Designing a minibinder against coatomer subunit zeta-3

The site on coatomer subunit zeta-3 from grasses (Poaceae) poses a mixed chemical problem. A helical stretch rich in leucine, alanine and phenylalanine shares the surface with several lysines and arginines, so a binder has to meet both oily and charged groups. Here a helical binder of 70 residues is mutated step by step, and each mutant is compared with its parent, the best design so far. All structures and binding effects are predictions from computer models, and none is measured.

Target sequence: MESCPSVKNILVLDSEGKRVAVKYYSDDWPSLSSKQAFEKSVFAKTQKTSARTEAEIVMFDSYFVVYKFIQDLHFFVTGGDEENELILASVLQGFSEAIDYLLRNKVHRRAALENLDLIFLCLDEVVDGGIVLETDAKAILEKVSGHGLEGSGSLTEQKLSSALATAREHFARSIFS

Starting binder: ETRFERALRRYAQELFRALDEAGIFDADRIEQLLLLELEEIGEEYGEPFYEEAEETMEREFDEYLERRRR

The two are predicted to dock like this:
């Protein structure tokens, strides 16, 4: 019986395998350490391949992982082995194209970290609770652009950054006083 | 509880308050921000501090998420 596409996670890692942005939709990874173990494993299994022209697929532990590399960032979409890998590839293509455009073709760790609010908005437009919502990069960007017009994510990040700086100062004083 | 652990717990509480005030509720997004803060601690204070900070902040994060579910 055909079922709705179900995504288990979407990962963006840098060229060293460090997390840039992730979303997990499955109870398969109940803890931060289990998520980090999966991220390390996926990176190790894929880093030696060349997934720059076309997306590639790896299968392990009953997972399908479709992935591709754009410049310094590695993009991954994971589903169970019962999923149609072409649907997972469509999610990967739409999301990665949206991110490539969003970062103005400067697809590396620093640029992504400076735009995390927008990247997470893109993730939410693509998949909700594991259910695929949108795979067309243009549509994803239009929806995210609408949120950005009212000065939302970037302003929120600025206020958060200021509060974190204050907290770091308090922490430093507590240690050295 | 050590002086460092107490300072970490207070730091985590300030971080979560800032996230609440910013309206950031996505667990994965908060987790990423936590990991970025841990990187800063490791760079500033060294690996032993990073390992202790990771354990303490993970515990505080799990407790924060549990309180939010109620």
């Amino acid at each position: 019986m055909e079922s709705c596409p179900s995504v288990k996670n979407i990962l963006v890692l840098d060229s060293e395998g460090k997390r840039v942005a992730v979303k997990y939709y499955s109870d398969d990874w109940p803890s931060l350490s289990s998520k980090q173990a999966f991220e390390k494993s996926v990176f190790a299994k894929t880093q030696k391949t060349s997934a720059r022209t076309e997306a590639e697929i790896v299968m392990f532990d009953s997972y399908f992982v479709v992935y591709k590399f754009i410049q310094d960032l590695h993009f991954f979409v994971t589903g169970g082995d019962e999923e149609n890998e072409l649907i997972l590839a469509s999610v990967l293509q739409g999301f990665s194209e949206a991110i490539d455009y969003l970062l103005r073709n400067k697809v590396h760790r620093r640029a992504a970290l400076e735009n995390l609010d927008l990247i997470f908005l893109c993730l939410d437009e693509v998949v909700d609770g594991g259910i695929v919502l949108e795979t067309d990069a243009k549509a994803i960007l239009e929806k995210v652009s609408g949120h950005g017009l009212e000065g939302s994510g970037s302003l929120t990040e600025q206020k958060l950054s200021s509060a974190l700086a204050t907290a770091r100062e308090h922490f430093a004083r507590s240690i050295f006083s | 509880e050590t002086r460092f652990e107490r300072a970490l717990r207070r730091y985590a509480q300030e971080l979560f308050r800032a996230l609440d005030e910013a309206g950031i509720f996505d667990a994965d997004r908060i987790e990423q921000l936590l990991l970025l803060e841990l990187e800063e601690i490791g760079e500033e204070y060294g690996e032993p501090f990073y390992e202790e900070a990771e354990e303490t902040m993970e515990r505080e994060f799990d407790e924060y998420l549990e309180r939010r579910r109620r």

1. Binder Glu54, in helix 3, only grazes target Gln36. Does E54L leave binding unchanged? No, predicted binding goes up, and the mutation is kept. Leu54 lightly touches target Leu32 as well as Gln36. A nonpolar side chain may suit the neighbourhood of Leu32 better than a charge does, though such light contacts explain little.

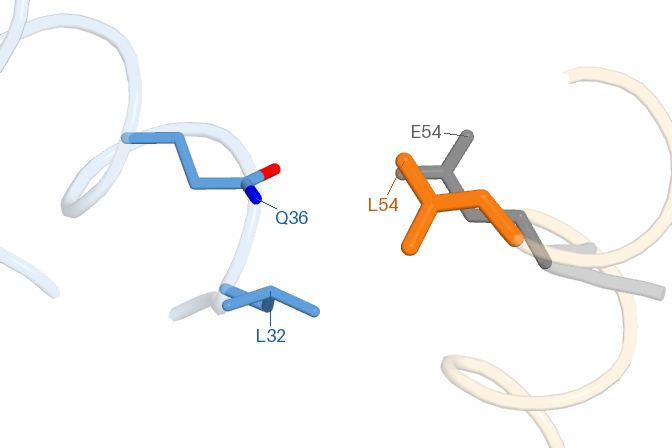
E54L is shown with the old side chain in gray, the new one in orange, and target Leu32 and Gln36 in blue. Throughout, dashed lines are the polar contacts of just the one model drawn; only those that persist from model to model count as bonds in the text.

2. Binder Glu14, in helix 1, lies against target Ala167 and hydrogen-bonds to His170, while binder Tyr45, in helix 2, rests on target Phe171, Ile175 and Phe176. How does E14Y+Y45Q alter recognition of the target? Modelled recognition worsens sharply, so the parent stays. Tyr14 meets target Ala163 and Ala167 but loses His170, and Gln45 retains only Ile175. Either the lost hydrogen bond or the lost aromatic packing could be responsible.

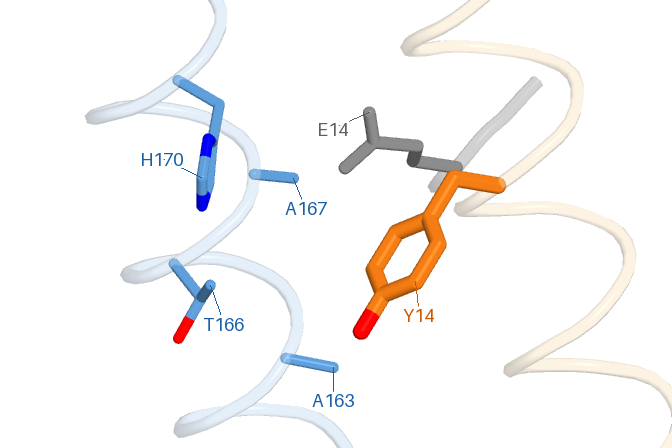
E14Y is shown with target Ala163, Thr166, Ala167 and His170.

3. Binder Tyr11, in helix 1, sits against target Ala167, Arg168 and Phe171, while binder Leu33, in helix 2, has no lasting contact with the target. Would the Y11F+L33I mutant bind less well than the parent? No, it is predicted to bind better, and both mutations carry forward. Phe11 keeps the same partners, Ile33 stays off the target, and binder Ala22 now reaches target Leu160. Dropping a hydroxyl may suit the largely nonpolar patch, but neither mutation can be credited alone.

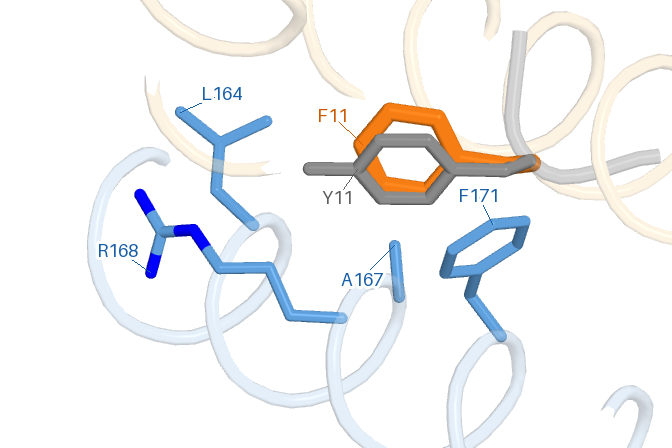
Y11F is shown with target Leu164, Ala167, Arg168 and Phe171.

4. Binder Glu31, in helix 2, forms salt bridges with target Arg19 and Lys35 and touches Leu32. Is the E31P mutant a stronger binder than the parent? No, it is predicted to be far weaker and is dropped. The model finds no reliable bound arrangement, so the new contacts are unknown. Proline removes the charge and tends to disrupt helices, and both effects may contribute.

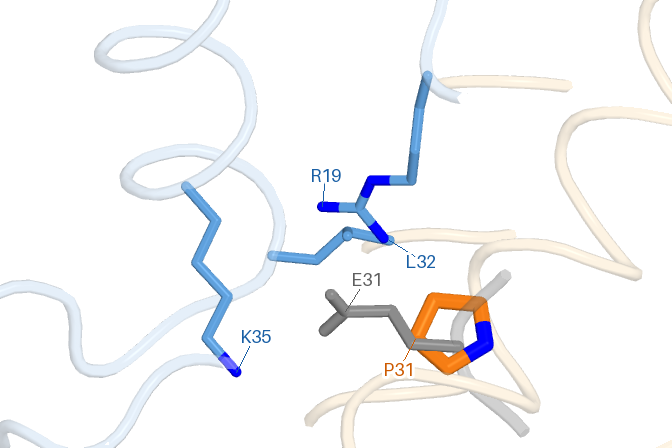
E31P is shown with target Arg19, Leu32 and Lys35.

5. Binder Ala7, in helix 1, rests against target Phe171. In which direction does A7G shift affinity? In neither, as computed affinity is about the same, and the parent stays. Gly7 only brushes target Phe171 and Ser174, which suggests that the alanine methyl group adds little.

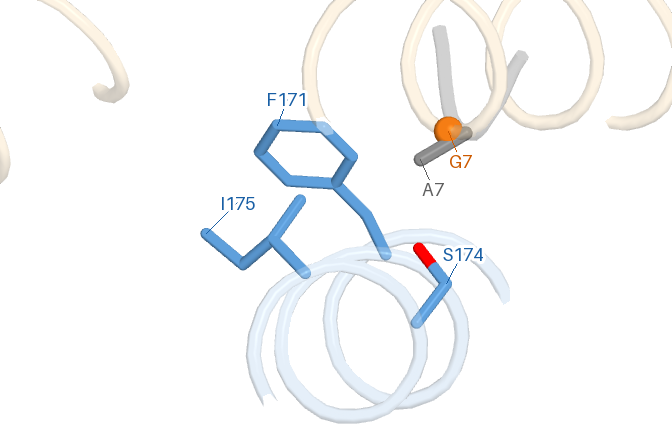
A7G is shown with target Phe171, Ser174 and Ile175.

6. Binder Leu8, in helix 1, also touches target Phe171. Does L8V leave binding unchanged? Yes, predicted binding is essentially unchanged, and Leu8 is retained. Val8 still reaches the same ring, so a smaller nonpolar side chain seems sufficient.

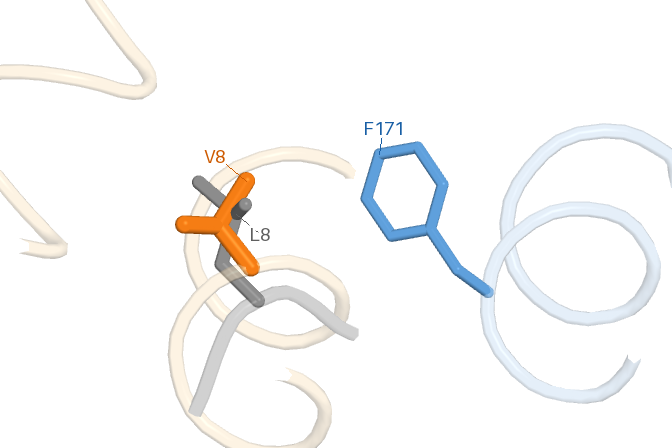
L8V is shown with target Phe171.

7. Binder Glu40, in helix 2, makes no consistent contact with the target. How does E40W alter recognition? Predicted recognition improves, and this mutant becomes the parent. Trp40 lies against target Arg168 and Phe171. A broad indole ring can pair well with both arginine and phenylalanine, and it probably buries surface that the glutamate leaves uncovered.

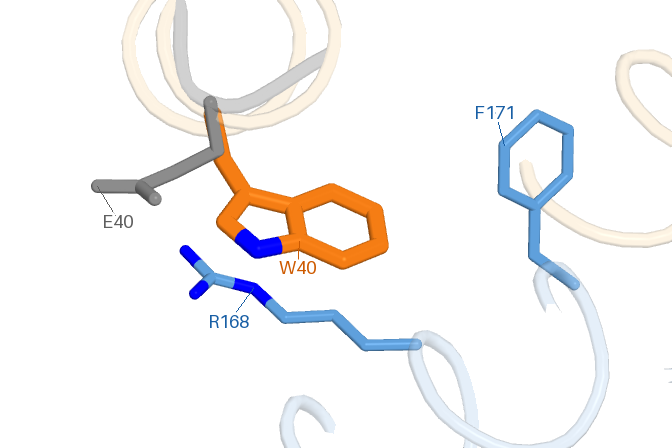
E40W is shown with target Arg168 and Phe171.

8. Binder Glu58, in helix 3, leans on target Leu32. Would the E58D mutant bind less well than the parent? No, it is expected to bind about as well, and the parent stands. Asp58 keeps the contact, so the length of this acidic side chain appears to matter little.

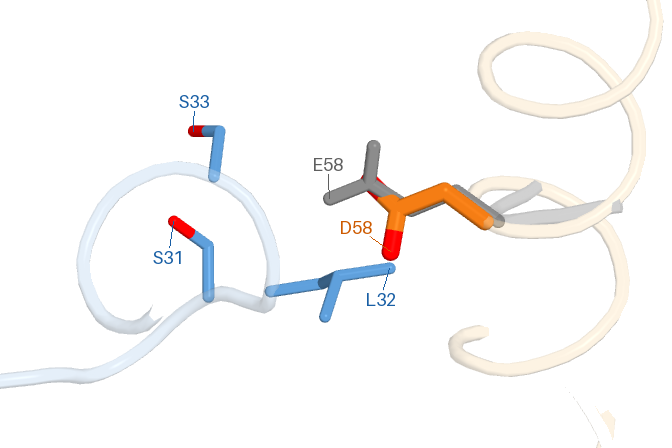
E58D is shown with target Ser31, Leu32 and Ser33.

9. Binder Ile24, in the loop after helix 1, just skims target Leu160. Is the I24F mutant a stronger binder than the parent? No, it is modelled as weaker and is set aside. Phe24 presses against target Thr156 and Leu160, binder Glu37 reaches target Leu164, and binder Glu58 hydrogen-bonds to the backbone of target Ser33. These gains do not explain the decline, though the ring might strain the loop.

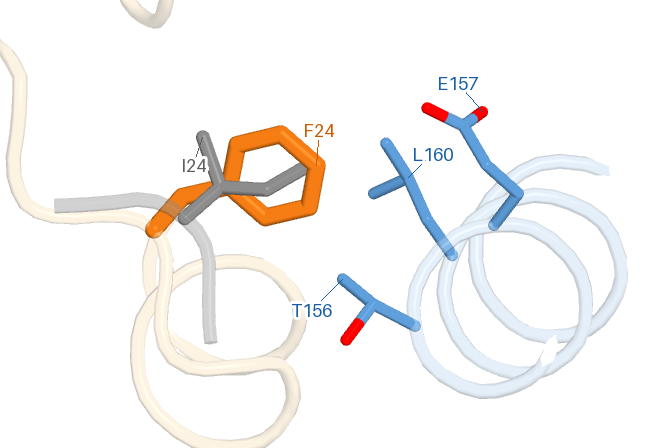
I24F is shown with target Thr156, Glu157 and Leu160.

10. Binder Glu31 still bridges target Arg19 and Lys35 beside Leu32. Which way does E31W shift affinity? Predicted affinity drops steeply, and the glutamate stays. Trp31 touches target Arg19 and Leu32 but can form neither salt bridge. Binder Leu35 also loses target Leu32, and binder Glu39 loses its bridge to target Lys18. As with proline, the missing negative charge is a likely cause.

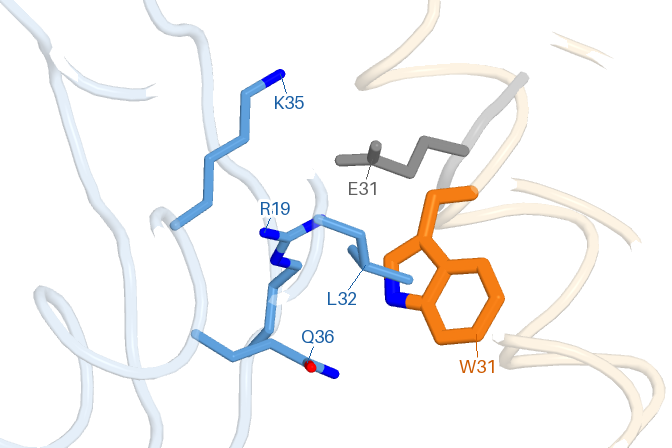
E31W is shown with target Arg19, Leu32, Lys35 and Gln36.

11. Binder Arg3, early in helix 1, touches target Ile175 and Ser177 and hydrogen-bonds to the Ser177 backbone. Does R3K leave binding unchanged? Yes, computed binding is much the same, and the parent is retained. Lys3 keeps the Ile175 contact and the hydrogen bond, so either long, basic side chain seems to serve.

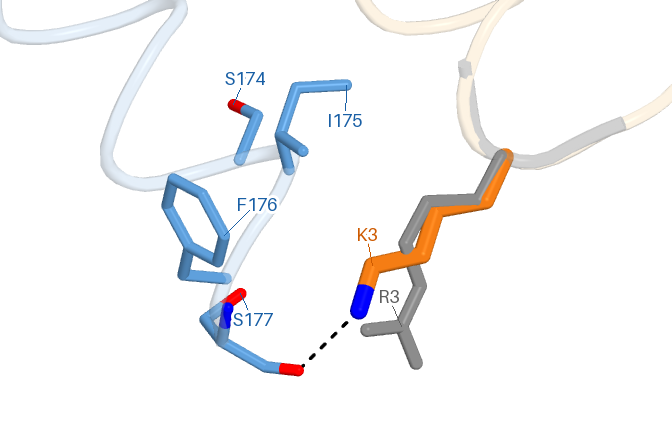
R3K is shown with target Ser174, Ile175, Phe176 and Ser177.

12. In helix 1, binder Glu14 touches target Ala167 and hydrogen-bonds to His170, while binder Leu19 rests on target Leu160. How does E14S+L19G alter recognition? Predicted recognition worsens, and neither mutation is kept. Ser14 loses His170 and only grazes Ala167, and Gly19 scarcely reaches Leu160. Several helix 2 contacts also shift, and binder Glu39 loses its bridge to target Lys18. Both shortened side chains plausibly cost something, but their shares cannot be separated.

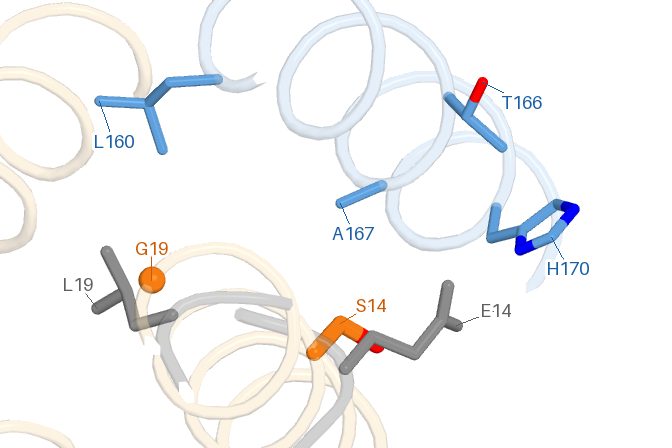
E14S+L19G is shown with target Leu160, Thr166, Ala167 and His170.

13. Binder Ala18, in helix 1, lightly touches target Leu160 and Ala163, and binder Glu31 pairs with target Arg19 and Lys35. Would the A18F+E31Y mutant bind less well than the parent? Yes, it is predicted to bind far less well and is discarded. The modelled complex is too uncertain for contacts to be read. Loss of the salt bridges would fit the other Glu31 mutants, although a bulky Phe18 may contribute.

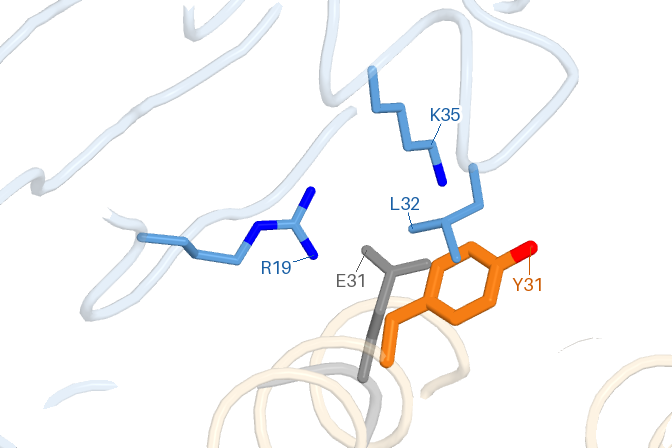
E31Y is shown with target Arg19, Leu32 and Lys35.

14. Binder Leu36, in helix 2, nestles against target Leu113. Is the L36N mutant a stronger binder than the parent? No, it is computed to be much weaker, and the leucine stays. Asn36 makes only glancing contact with target Arg109 and Leu113. A polar amide is costly to remove from water and is probably a poor substitute in this leucine-to-leucine contact.

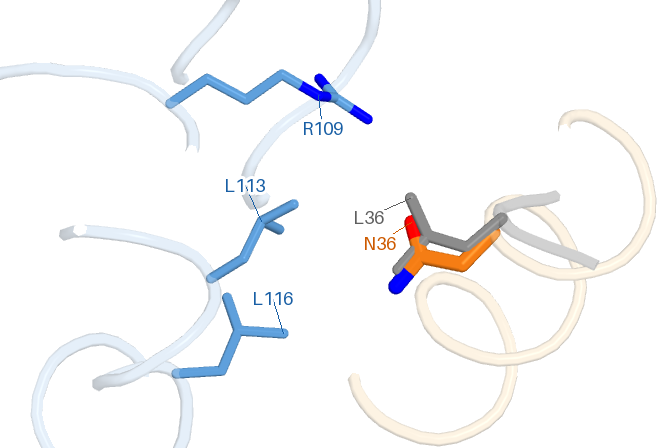
L36N is shown with target Arg109, Leu113 and Leu116.

15. Binder Ala18 remains in faint contact with target Leu160 and Ala163. In which direction does A18I shift affinity? Predicted affinity hardly moves, so the parent stands. Ile18 settles against Ala163, and binder Phe4 and Asp26 gain contact with target Ile175 and Lys23, respectively. However, binder Leu19 loses target Leu160, so the changes may cancel.

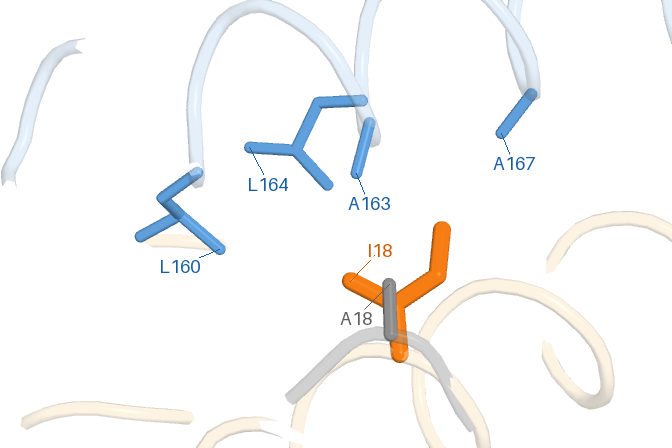
A18I is shown with target Leu160, Ala163, Leu164 and Ala167.

16. Binder Glu39, in helix 2, forms salt bridges with target Lys18 and Arg109. Does E39W leave binding unchanged? No, predicted binding falls greatly, and the mutation is dropped. Trp39 finds no stable partner. Among other shifts, binder Arg29 loses target Asp117 and Phe120, and binder Leu35 loses target Leu32. Unlike its neighbour at position 40, this tryptophan seems to sacrifice charge pairing without finding a surface to cover.

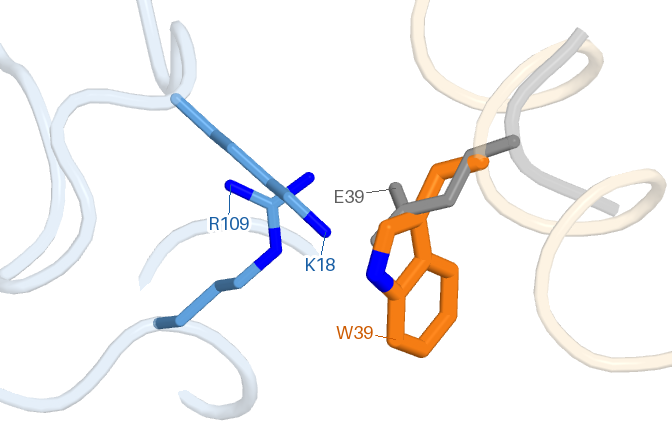
E39W is shown with target Lys18 and Arg109.

17. Binder Asp28, early in helix 2, touches target Lys23 and forms a salt bridge with Lys35. How does D28I alter recognition? Modelled recognition becomes far worse, and the parent stays. Ile28 still touches Lys23, but the bridge is gone, as are those from binder Asp26 to target Lys23 and binder Glu31 to target Arg19. Despite some new packing elsewhere, removing this acid appears to unsettle a wider charged network.

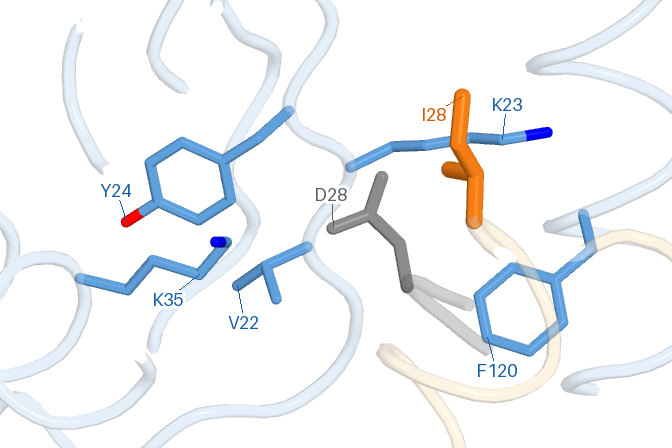
D28I is shown with target Val22, Lys23, Tyr24, Lys35 and Phe120.

18. Binder Glu14 lies against target Ala167 and His170, with a hydrogen bond to the histidine. Would the E14Y mutant bind less well than the parent? Yes, it is predicted to bind less well and is not kept. Tyr14 covers target Ala163, Thr166 and Ala167 but, like Ser14, gives up His170, which suggests that this polar contact matters. The milder loss than with E14Y+Y45Q hints that Y45Q also hurts, although the parents differ.

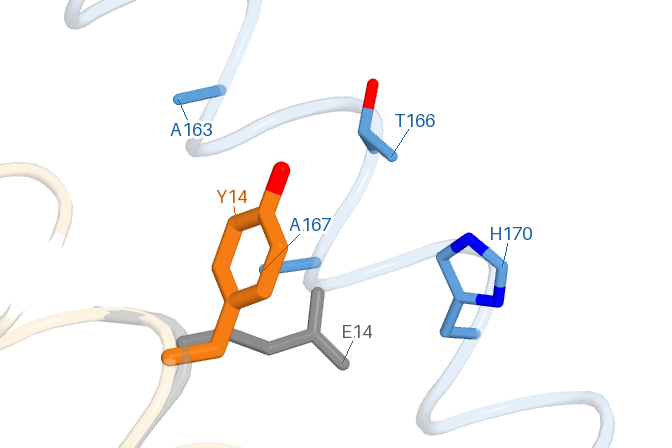
E14Y is shown with target Ala163, Thr166, Ala167 and His170.

The best design is mutant 7, which carries Y11F+L33I+E40W+E54L. It is predicted to bind far better than the starting design, and its interface is modelled with confidence.

Final binder: ETRFERALRRFAQELFRALDEAGIFDADRIEQILLLELEWIGEEYGEPFYEEALETMEREFDEYLERRRR

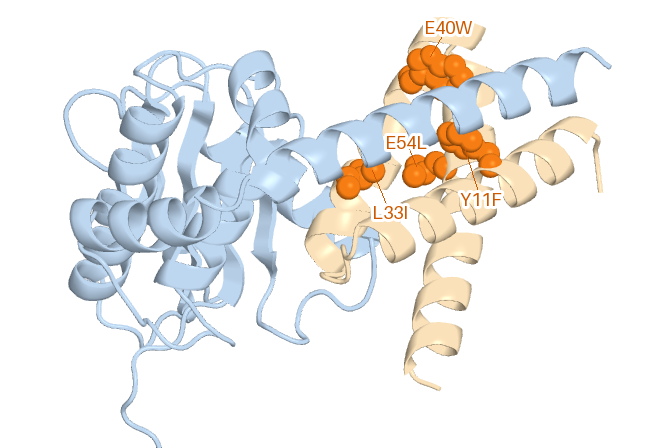
The final complex is shown with the target in pale blue, the binder in pale orange, and the side chains that differ from the start as orange spheres.

The predictions favor a binder whose helix 2 offers acids to the target's basic residues: Asp28 to target Lys35, Glu31 to target Arg19 and Lys35, and Glu39 to target Lys18 and Arg109. Among these acids they favor a nonpolar Leu36 against target Leu113. Around target Phe171 they favor aromatic side chains, most clearly binder Trp40, with Phe11 and Tyr45 supported only by double mutants. They also favor a hydrogen-bonding Glu14 facing target His170, and leucine over glutamate at binder position 54, near target Leu32.

Binder positions 3, 7, 8, 18 and 58 tolerate the modest changes tried. The changes to avoid are replacing the acids at 28, 31 or 39 with uncharged residues, making position 36 polar, and placing an aromatic ring at 14 or 24, where added contacts come with weaker predicted binding.